Student: The target is a DUF1496 domain-containing protein from Methylobacterium.

Target sequence: MRLALPLLAALTVAALSRPAGAETIVNERFGCHTQEVTDRLFKLVMAGEEEAFGQLLKVSLASGECRSWKLGEEVRLENRTMTYGCIALKDSQDRCYWTPLSAIEKAN

Starting antibody Fv, with VH and VL each numbered sequentially: VH: QVQLVQSGAEVKKPGSSVKVSCKASGYTSPNDYISWVRQAPGQGLEYLGIISPEDGDTNYNEKFKGRVTITADKSTSTAYMELSSLRSEDTAVYYCARAFKVLDLIVYNFDVWGQGTMVTVSS VL: DVVMTQSPLSLPVTLGQPASISCRSSQSLLQGDPDHYFYWFQQRPGQSPRRLIYEGSNRFSGVPDRFSGSGSGTDFTLKISRVEAEDVGVYYCMQGHGDLPTFGQGTKLEIK

Backbone model:
Amino acid sequence: MRLALPLLAALTVAALSRPAGAETIVNERFGCHTQEVTDRLFKLVMAGEEEAFGQLLKVSLASGECRSWKLGEEVRLENRTMTYGCIALKDSQDRCYWTPLSAIEKAN
Amino acid sequence: QVQLVQSGAEVKKPGSSVKVSCKASGYTSPNDYISWVRQAPGQGLEYLGIISPEDGDTNYNEKFKGRVTITADKSTSTAYMELSSLRSEDTAVYYCARAFKVLDLIVYNFDVWGQGTMVTVSS
Amino acid sequence: DVVMTQSPLSLPVTLGQPASISCRSSQSLLQGDPDHYFYWFQQRPGQSPRRLIYEGSNRFSGVPDRFSGSGSGTDFTLKISRVEAEDVGVYYCMQGHGDLPTFGQGTKLEIK
């Protein structure tokens, strides 16, 4: 019988309406179903092995093992390590992709 | 194999501007970035900024924002750095160096450096 | 800005002896990526810089085995196991995380 006073005071700001684990892509990265593949791709980038990187990424994108993330995409975070998060499109049933956490976290 | 060739040495007066060119020769990629780094005599290296010649995307060191302008001409594979309101402390060798982009990530591995351009600012 | 601090700034070394150069960053370079974005460069007298080490410990192609890097987070070290005459020059550390790469002050290696 007690009516909640703040019916219109319900905070409906987008940030307050986000479910737990909801994130937004703030840096474009690639991510892969297998964390070891993502790690190998990043090691190739940092070594400057541009041809080997391009070949592995091309095959991995074609097979669906990896994807690239676009700015502003809404994702869910399913699991994480210190440097990777396993993320997927928020409304999909896809297996998550191990992606550098910088994709959803701005650098300090 | 890529080479970066810079324009020749310049002597400038305080308050003027200088524009240094950096031409890439050999095979280049749309993912190539050209960065600018300077070195005052007997001093260390200092980053100025970067450009993607493919799309004109730039990023500047805030210390120089407002005095430095980096541009590129994709048709000639040439990047330019212009520094205005020159002071004696701007006397330095100015280098261009190649970086590359992977999605939104800039990799500053600087695998190729230009030969450097001496800019002397004196009365 | 991330400040990179090198020690020593001057390093006289006898030929054939080891050399060690330290670099410390003002904040951790391990920030949500699987990589430190940390590099060592060499600048021989009268030349442009050249790359030596990436990710703190990996040699670039063509860099001699006598160069090795170690460290993580904030503390990094470059070692030359046996200094040769061609190793004379200035060594710079650099971080390349985010929008503003920054360099250490340089360490001048000389043969005494």

Tutor: All structures and binding outcomes here are computed predictions, not assay results.

Student: VL Y54, in the framework, rests against target M46 and A47. How would Y54L change the interaction?

Tutor: It likely wouldn't change predicted binding, so the starting design remains our template. Leucine covers the same two residues, suggesting that the ring is dispensable.

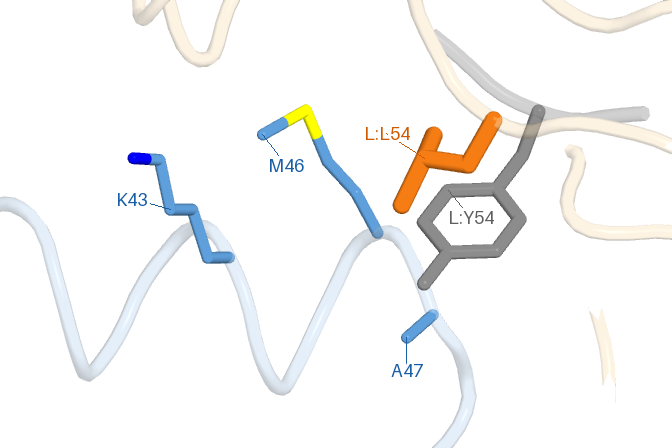
VL Y54L near target K43, M46 and A47, with the old side chain gray, the new one orange and target residues blue. Each close-up shows one of several predicted models, with close polar atoms joined by dashes; the description keeps to bonds found in a majority of the models.

Student: VH D111 in CDR-H3 and VL G56 in CDR-L2 make no steady target contact. True or false: VH D111G/VL G56A binds less tightly than the template.

Tutor: False; it is predicted to bind far more tightly and becomes the template. Neither new residue engages the target, though VH F100 shifts from target G48 to F53. The loops may settle differently, but neither mutation can be credited alone.

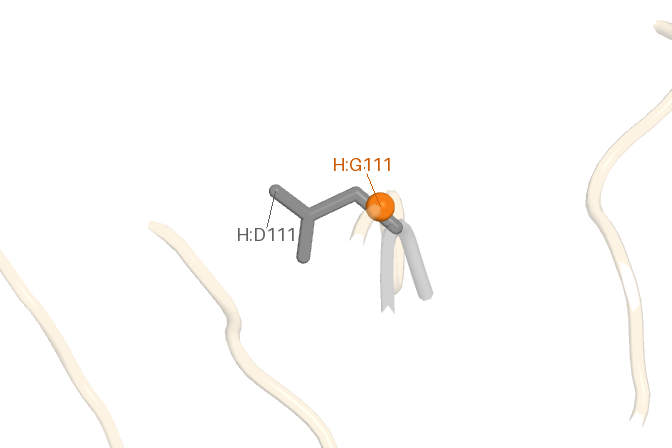
VH D111G, with no target residue close enough to draw.

Student: VH F100 now lies against target V45, E50 and F53. Can you help me understand how F100K affects recognition?

Tutor: Predicted recognition suffers. Lysine forms a salt bridge with target E50 but gives up V45 and F53, so the hydrophobic contact probably matters more.

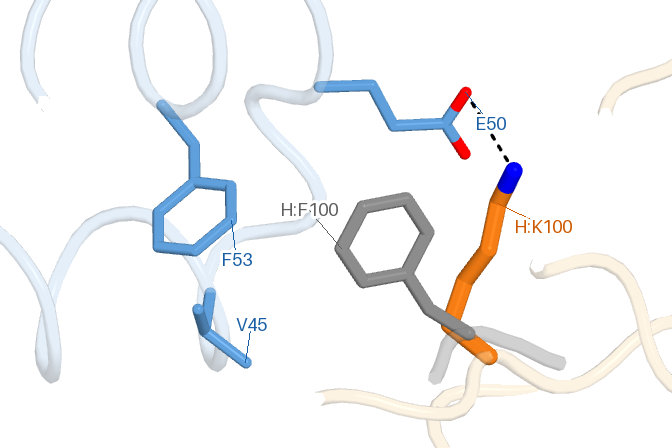
VH F100K with target V45, E50 and F53.

Student: VL F60 in CDR-L2 covers target A47. Is complex formation favoured or disfavoured by F60L?

Tutor: Strongly disfavoured in the model. Leucine hardly reaches that alanine, whose small side chain may need a broad ring to cover it.

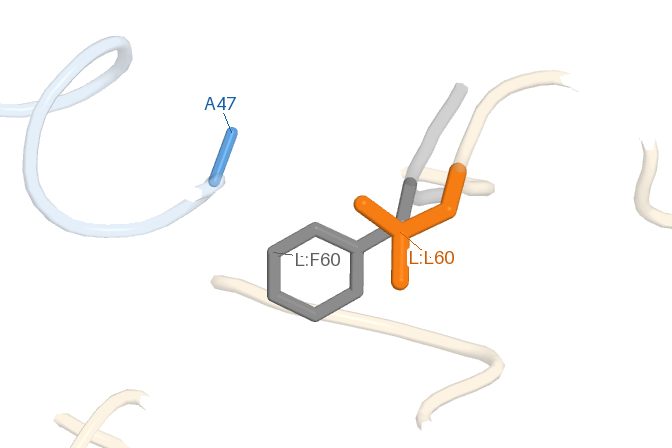
VL F60L by target A47, with the old binder laid onto the new pose.

Student: VH N109 in CDR-H3 only grazes target V45, G48 and E50. Is N109I worth pursuing?

Tutor: No, predicted binding is far worse. Isoleucine presses against target G48, where a branched, nonpolar side chain may suit the exposed backbone poorly.

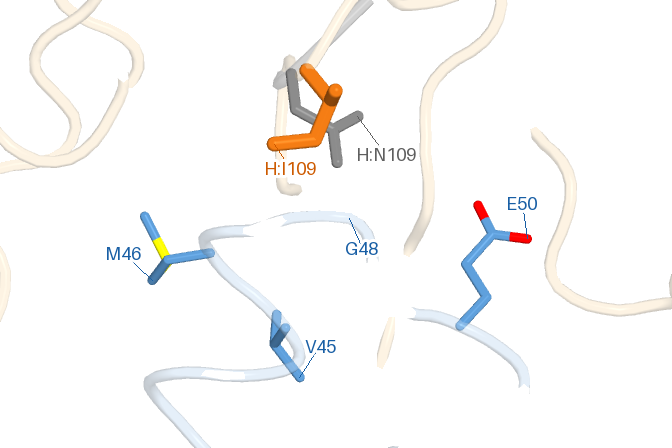
VH N109I with target V45, M46, G48 and E50.

Student: VH Y33 in CDR-H1 has no lasting target contact. How would Y33L change the interaction?

Tutor: It is expected to strengthen it, and this becomes the template. Leucine makes no steady contact either, so the contacts don't explain the gain.

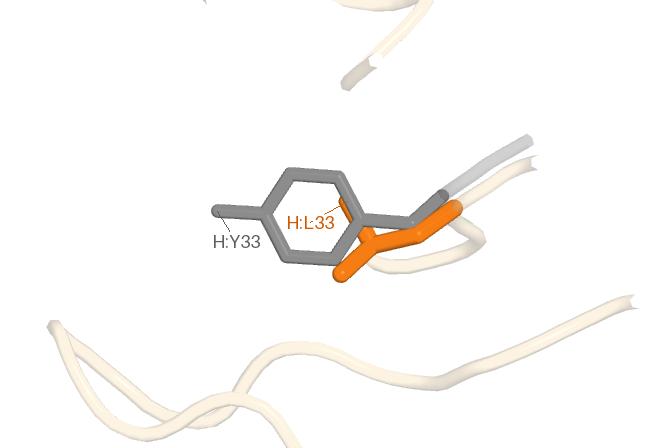
VH Y33L, with no target residue near enough to show.

Student: VH D104 hydrogen-bonds to the backbone of target E28, despite their like charges, and VL D33 hydrogen-bonds to target S102. True or false: VH D104N/VL D33S binds less tightly.

Tutor: True, according to the prediction. Asparagine keeps the backbone bond and adds one to target R29, but serine loses S102 and only brushes T83. VL G32 also loses its backbone bond to target L101. A loosened CDR-L1 could be responsible, though the two mutations aren't separated.

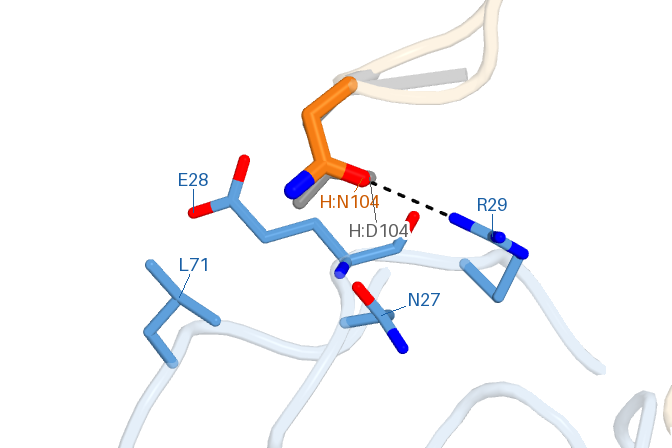
VH D104N with target N27, E28, R29 and L71.

Student: VL L29 in CDR-L1 makes no steady target contact. What does L29I do to recognition?

Tutor: Predicted recognition looks essentially the same, so the template stays. Isoleucine also stays off the target. Nearby loop residues gain packing against target T83 and lose bonds to L101 and S102, perhaps an even trade.

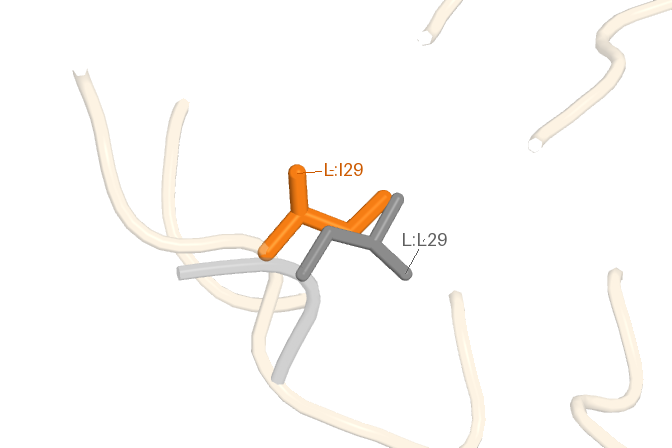
VL L29I, with the old binder laid onto the new pose and no target residue close enough to draw.

Student: VH V102 sits against target F30 and F53, and VH D104 holds the backbone of target E28. Does V102L/D104K favour or disfavour complex formation?

Tutor: The model strongly disfavours it. Leucine still meets both rings, but lysine touches target E28 without the hydrogen bond, and VH L103 slips off that glutamate. Opposite charge apparently cannot make up for a disturbed fit, whichever mutation causes it.

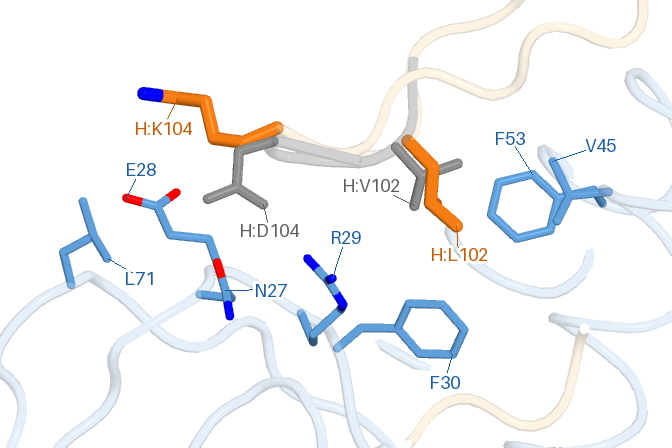
VH V102L/D104K with target N27, E28, R29, F30, V45, F53 and L71.

Student: VL Y37 in CDR-L1 leans on target M46. Is Y37Q worth pursuing?

Tutor: Yes, it is predicted to bind better and becomes the template. Glutamine scarcely touches the methionine, but VH N109 gains a hydrogen bond to the backbone of target V45. VL D35 gains a salt bridge to target R29 and a hydrogen bond to S102, while VL G32 and D33 lose their bonds. Removing the ring may let the loops reseat.

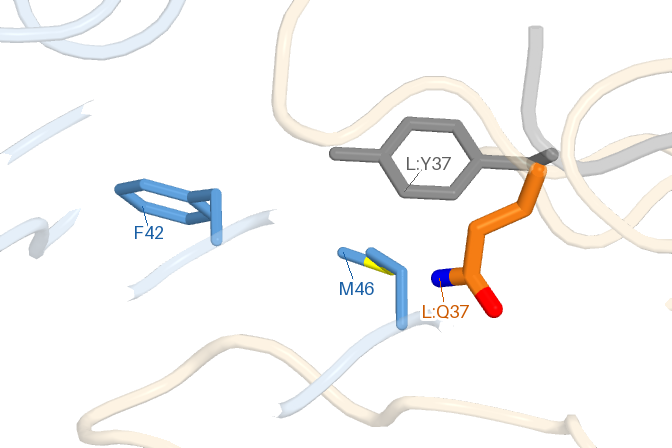
VL Y37Q with target F42 and M46.

Student: VH L105 in CDR-H3 lies along target R29. How would L105Q change the interaction?

Tutor: It would weaken it, the model says. Glutamine still contacts the arginine, so the contacts explain little, though leucine may better suit its hydrocarbon stem.

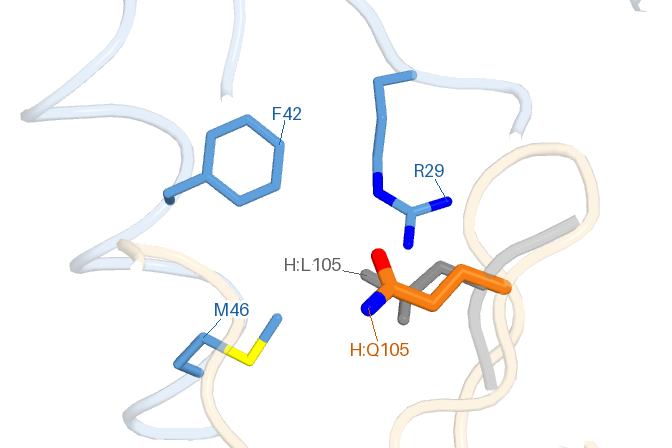
VH L105Q with target R29, F42 and M46.

Student: VH D104 now touches target N27, bonds to the E28 backbone and forms a salt bridge with R29. VH N109 bonds to target V45. True or false: D104W/N109S binds less tightly.

Tutor: True, and by a large predicted margin. Tryptophan spreads over target N27, E28 and L71, while serine only skims E50. Both positions lose their polar bonds, which the added bulk apparently cannot replace.

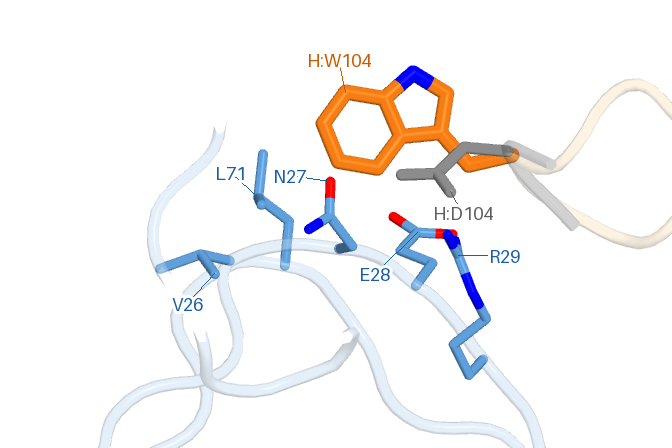
VH D104W with target V26, N27, E28, R29 and L71.

Student: VH N109 has that backbone bond, and VL H36 just brushes target M46. How does VH N109S/VL H36N affect recognition?

Tutor: It looks essentially the same in the prediction, so the template stays. Serine again loses the bond, and VL N36 remains at the fringe of target M46. Unless H36N compensates, serine is tolerated, which points to tryptophan as the previous variant's main problem.

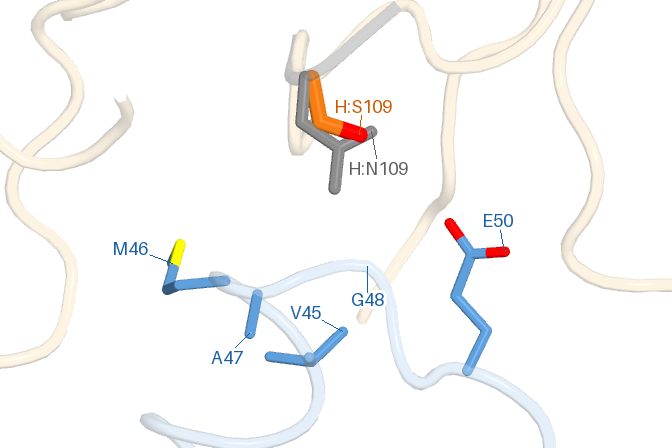
VH N109S with target V45, M46, A47, G48 and E50.

Student: Returning to VH L105, against target R29, is complex formation favoured or disfavoured by L105D?

Tutor: Heavily disfavoured, by prediction. The new aspartate pairs with target R29, but VH D104 loses both its own salt bridge and its hold on target E28. The adjacent acids may compete, and both polar replacements suggest that this position prefers a hydrophobic side chain.

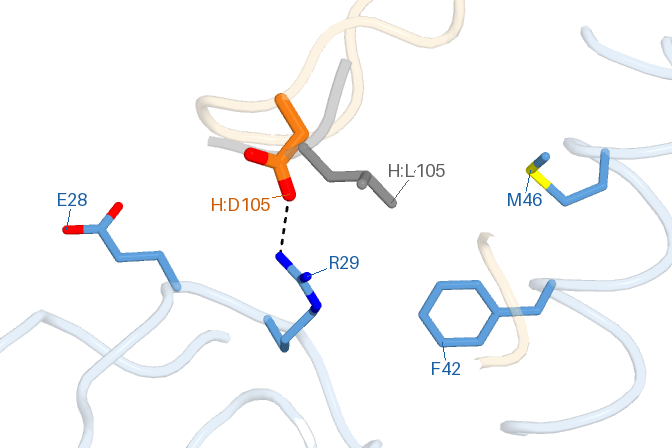
VH L105D with target E28, R29, F42 and M46.

Student: VH D104 engages target N27, E28 and R29. Is D104T worth pursuing?

Tutor: Not for binding; the prediction is about the same, and we keep aspartate. Threonine retains the bond to the target's E28 backbone and hydrogen-bonds to R29, so those bonds seem to matter more than charge.

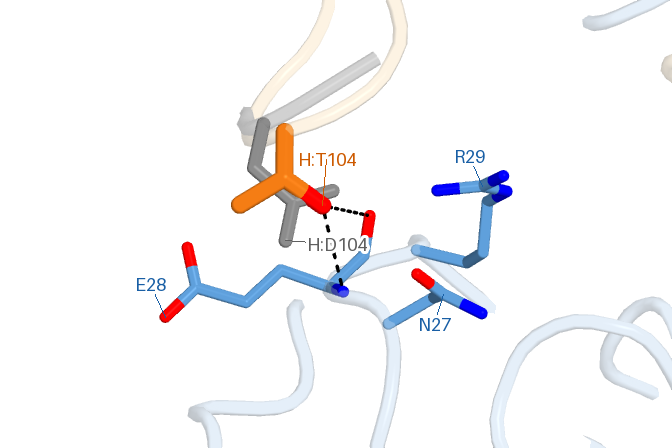
VH D104T with target N27, E28 and R29.

Student: VL Y54 still rests on target M46 and A47. How would Y54F change the interaction?

Tutor: Little change is predicted, and tyrosine stays. Phenylalanine keeps both contacts, as leucine does, so a nonpolar surface appears sufficient.

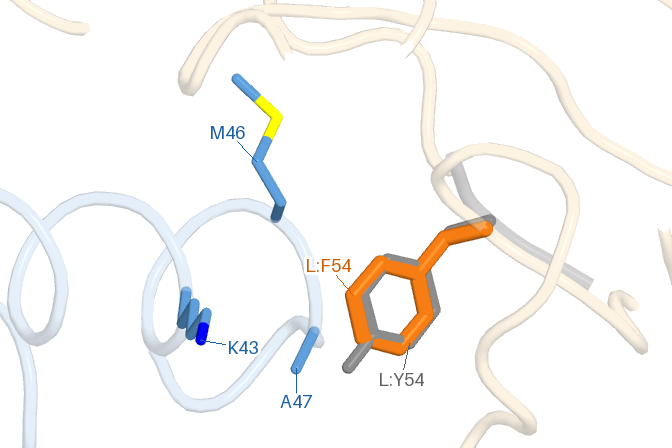
VL Y54F with target K43, M46 and A47.

Student: VH V102 meets target F30 and F53, while VL P34 nestles against target F42, Y84 and P100. True or false: VH V102I/VL P34L binds less tightly.

Tutor: True, modelled binding is weaker. Isoleucine adds target V45, while leucine trades Y84 for M46, and VL D35 leaves target F42. Losing proline's rigidity may unsettle CDR-L1, but neither mutation is isolated.

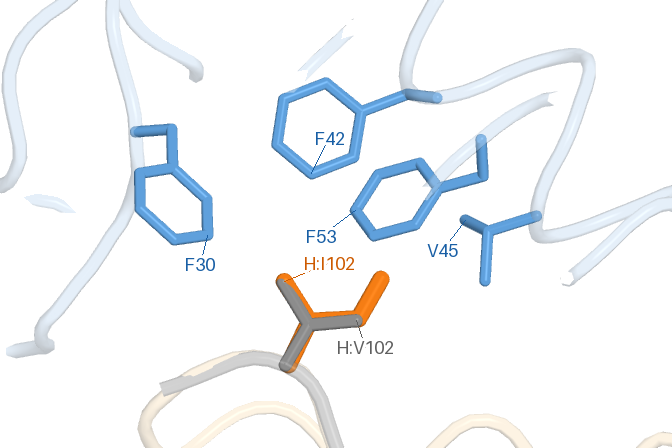
VH V102I with target F30, F42, V45 and F53.

Student: Which design is best overall?

Tutor: The one carrying VH Y33L/D111G and VL Y37Q/G56A. It is predicted to bind far better than the start, with a confidently modelled interface.

Its sequence: VH: QVQLVQSGAEVKKPGSSVKVSCKASGYTSPNDLISWVRQAPGQGLEYLGIISPEDGDTNYNEKFKGRVTITADKSTSTAYMELSSLRSEDTAVYYCARAFKVLDLIVYNFGVWGQGTMVTVSS VL: DVVMTQSPLSLPVTLGQPASISCRSSQSLLQGDPDHQFYWFQQRPGQSPRRLIYEASNRFSGVPDRFSGSGSGTDFTLKISRVEAEDVGVYYCMQGHGDLPTFGQGTKLEIK

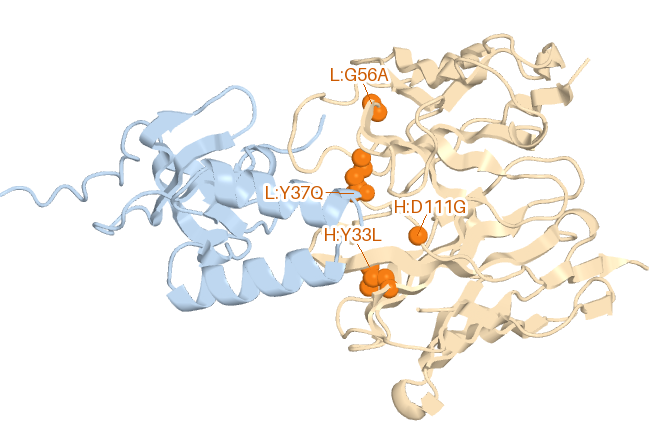
The final complex, with the target pale blue, the binder pale orange and side chains that differ from the start as orange spheres.

Student: What does this target want from a binder?

Tutor: The predictions favour a largely hydrophobic CDR-H3: an aromatic VH F100 against target V45 and F53, VH V102 and L103 around target F30, and a nonpolar VH L105 along target R29. VH 104 suits a small polar residue that bonds to the target's E28 backbone and R29, and VH 109 suits asparagine or probably serine.

On VL, they favour F60 over target A47 and a nonpolar face at position 54 against target M46. The best design also keeps VL P34 against target F42 and Y84, and VL D35 bonded to target R29 and S102. Glutamine is preferred to tyrosine at VL 37, and positions outside the contact surface matter too.

They argue against shrinking VL F60, putting isoleucine at VH 109 and, less certainly, enlarging VH 104. They also disfavour trading hydrophobic packing at VH 100 or 105 for a salt bridge.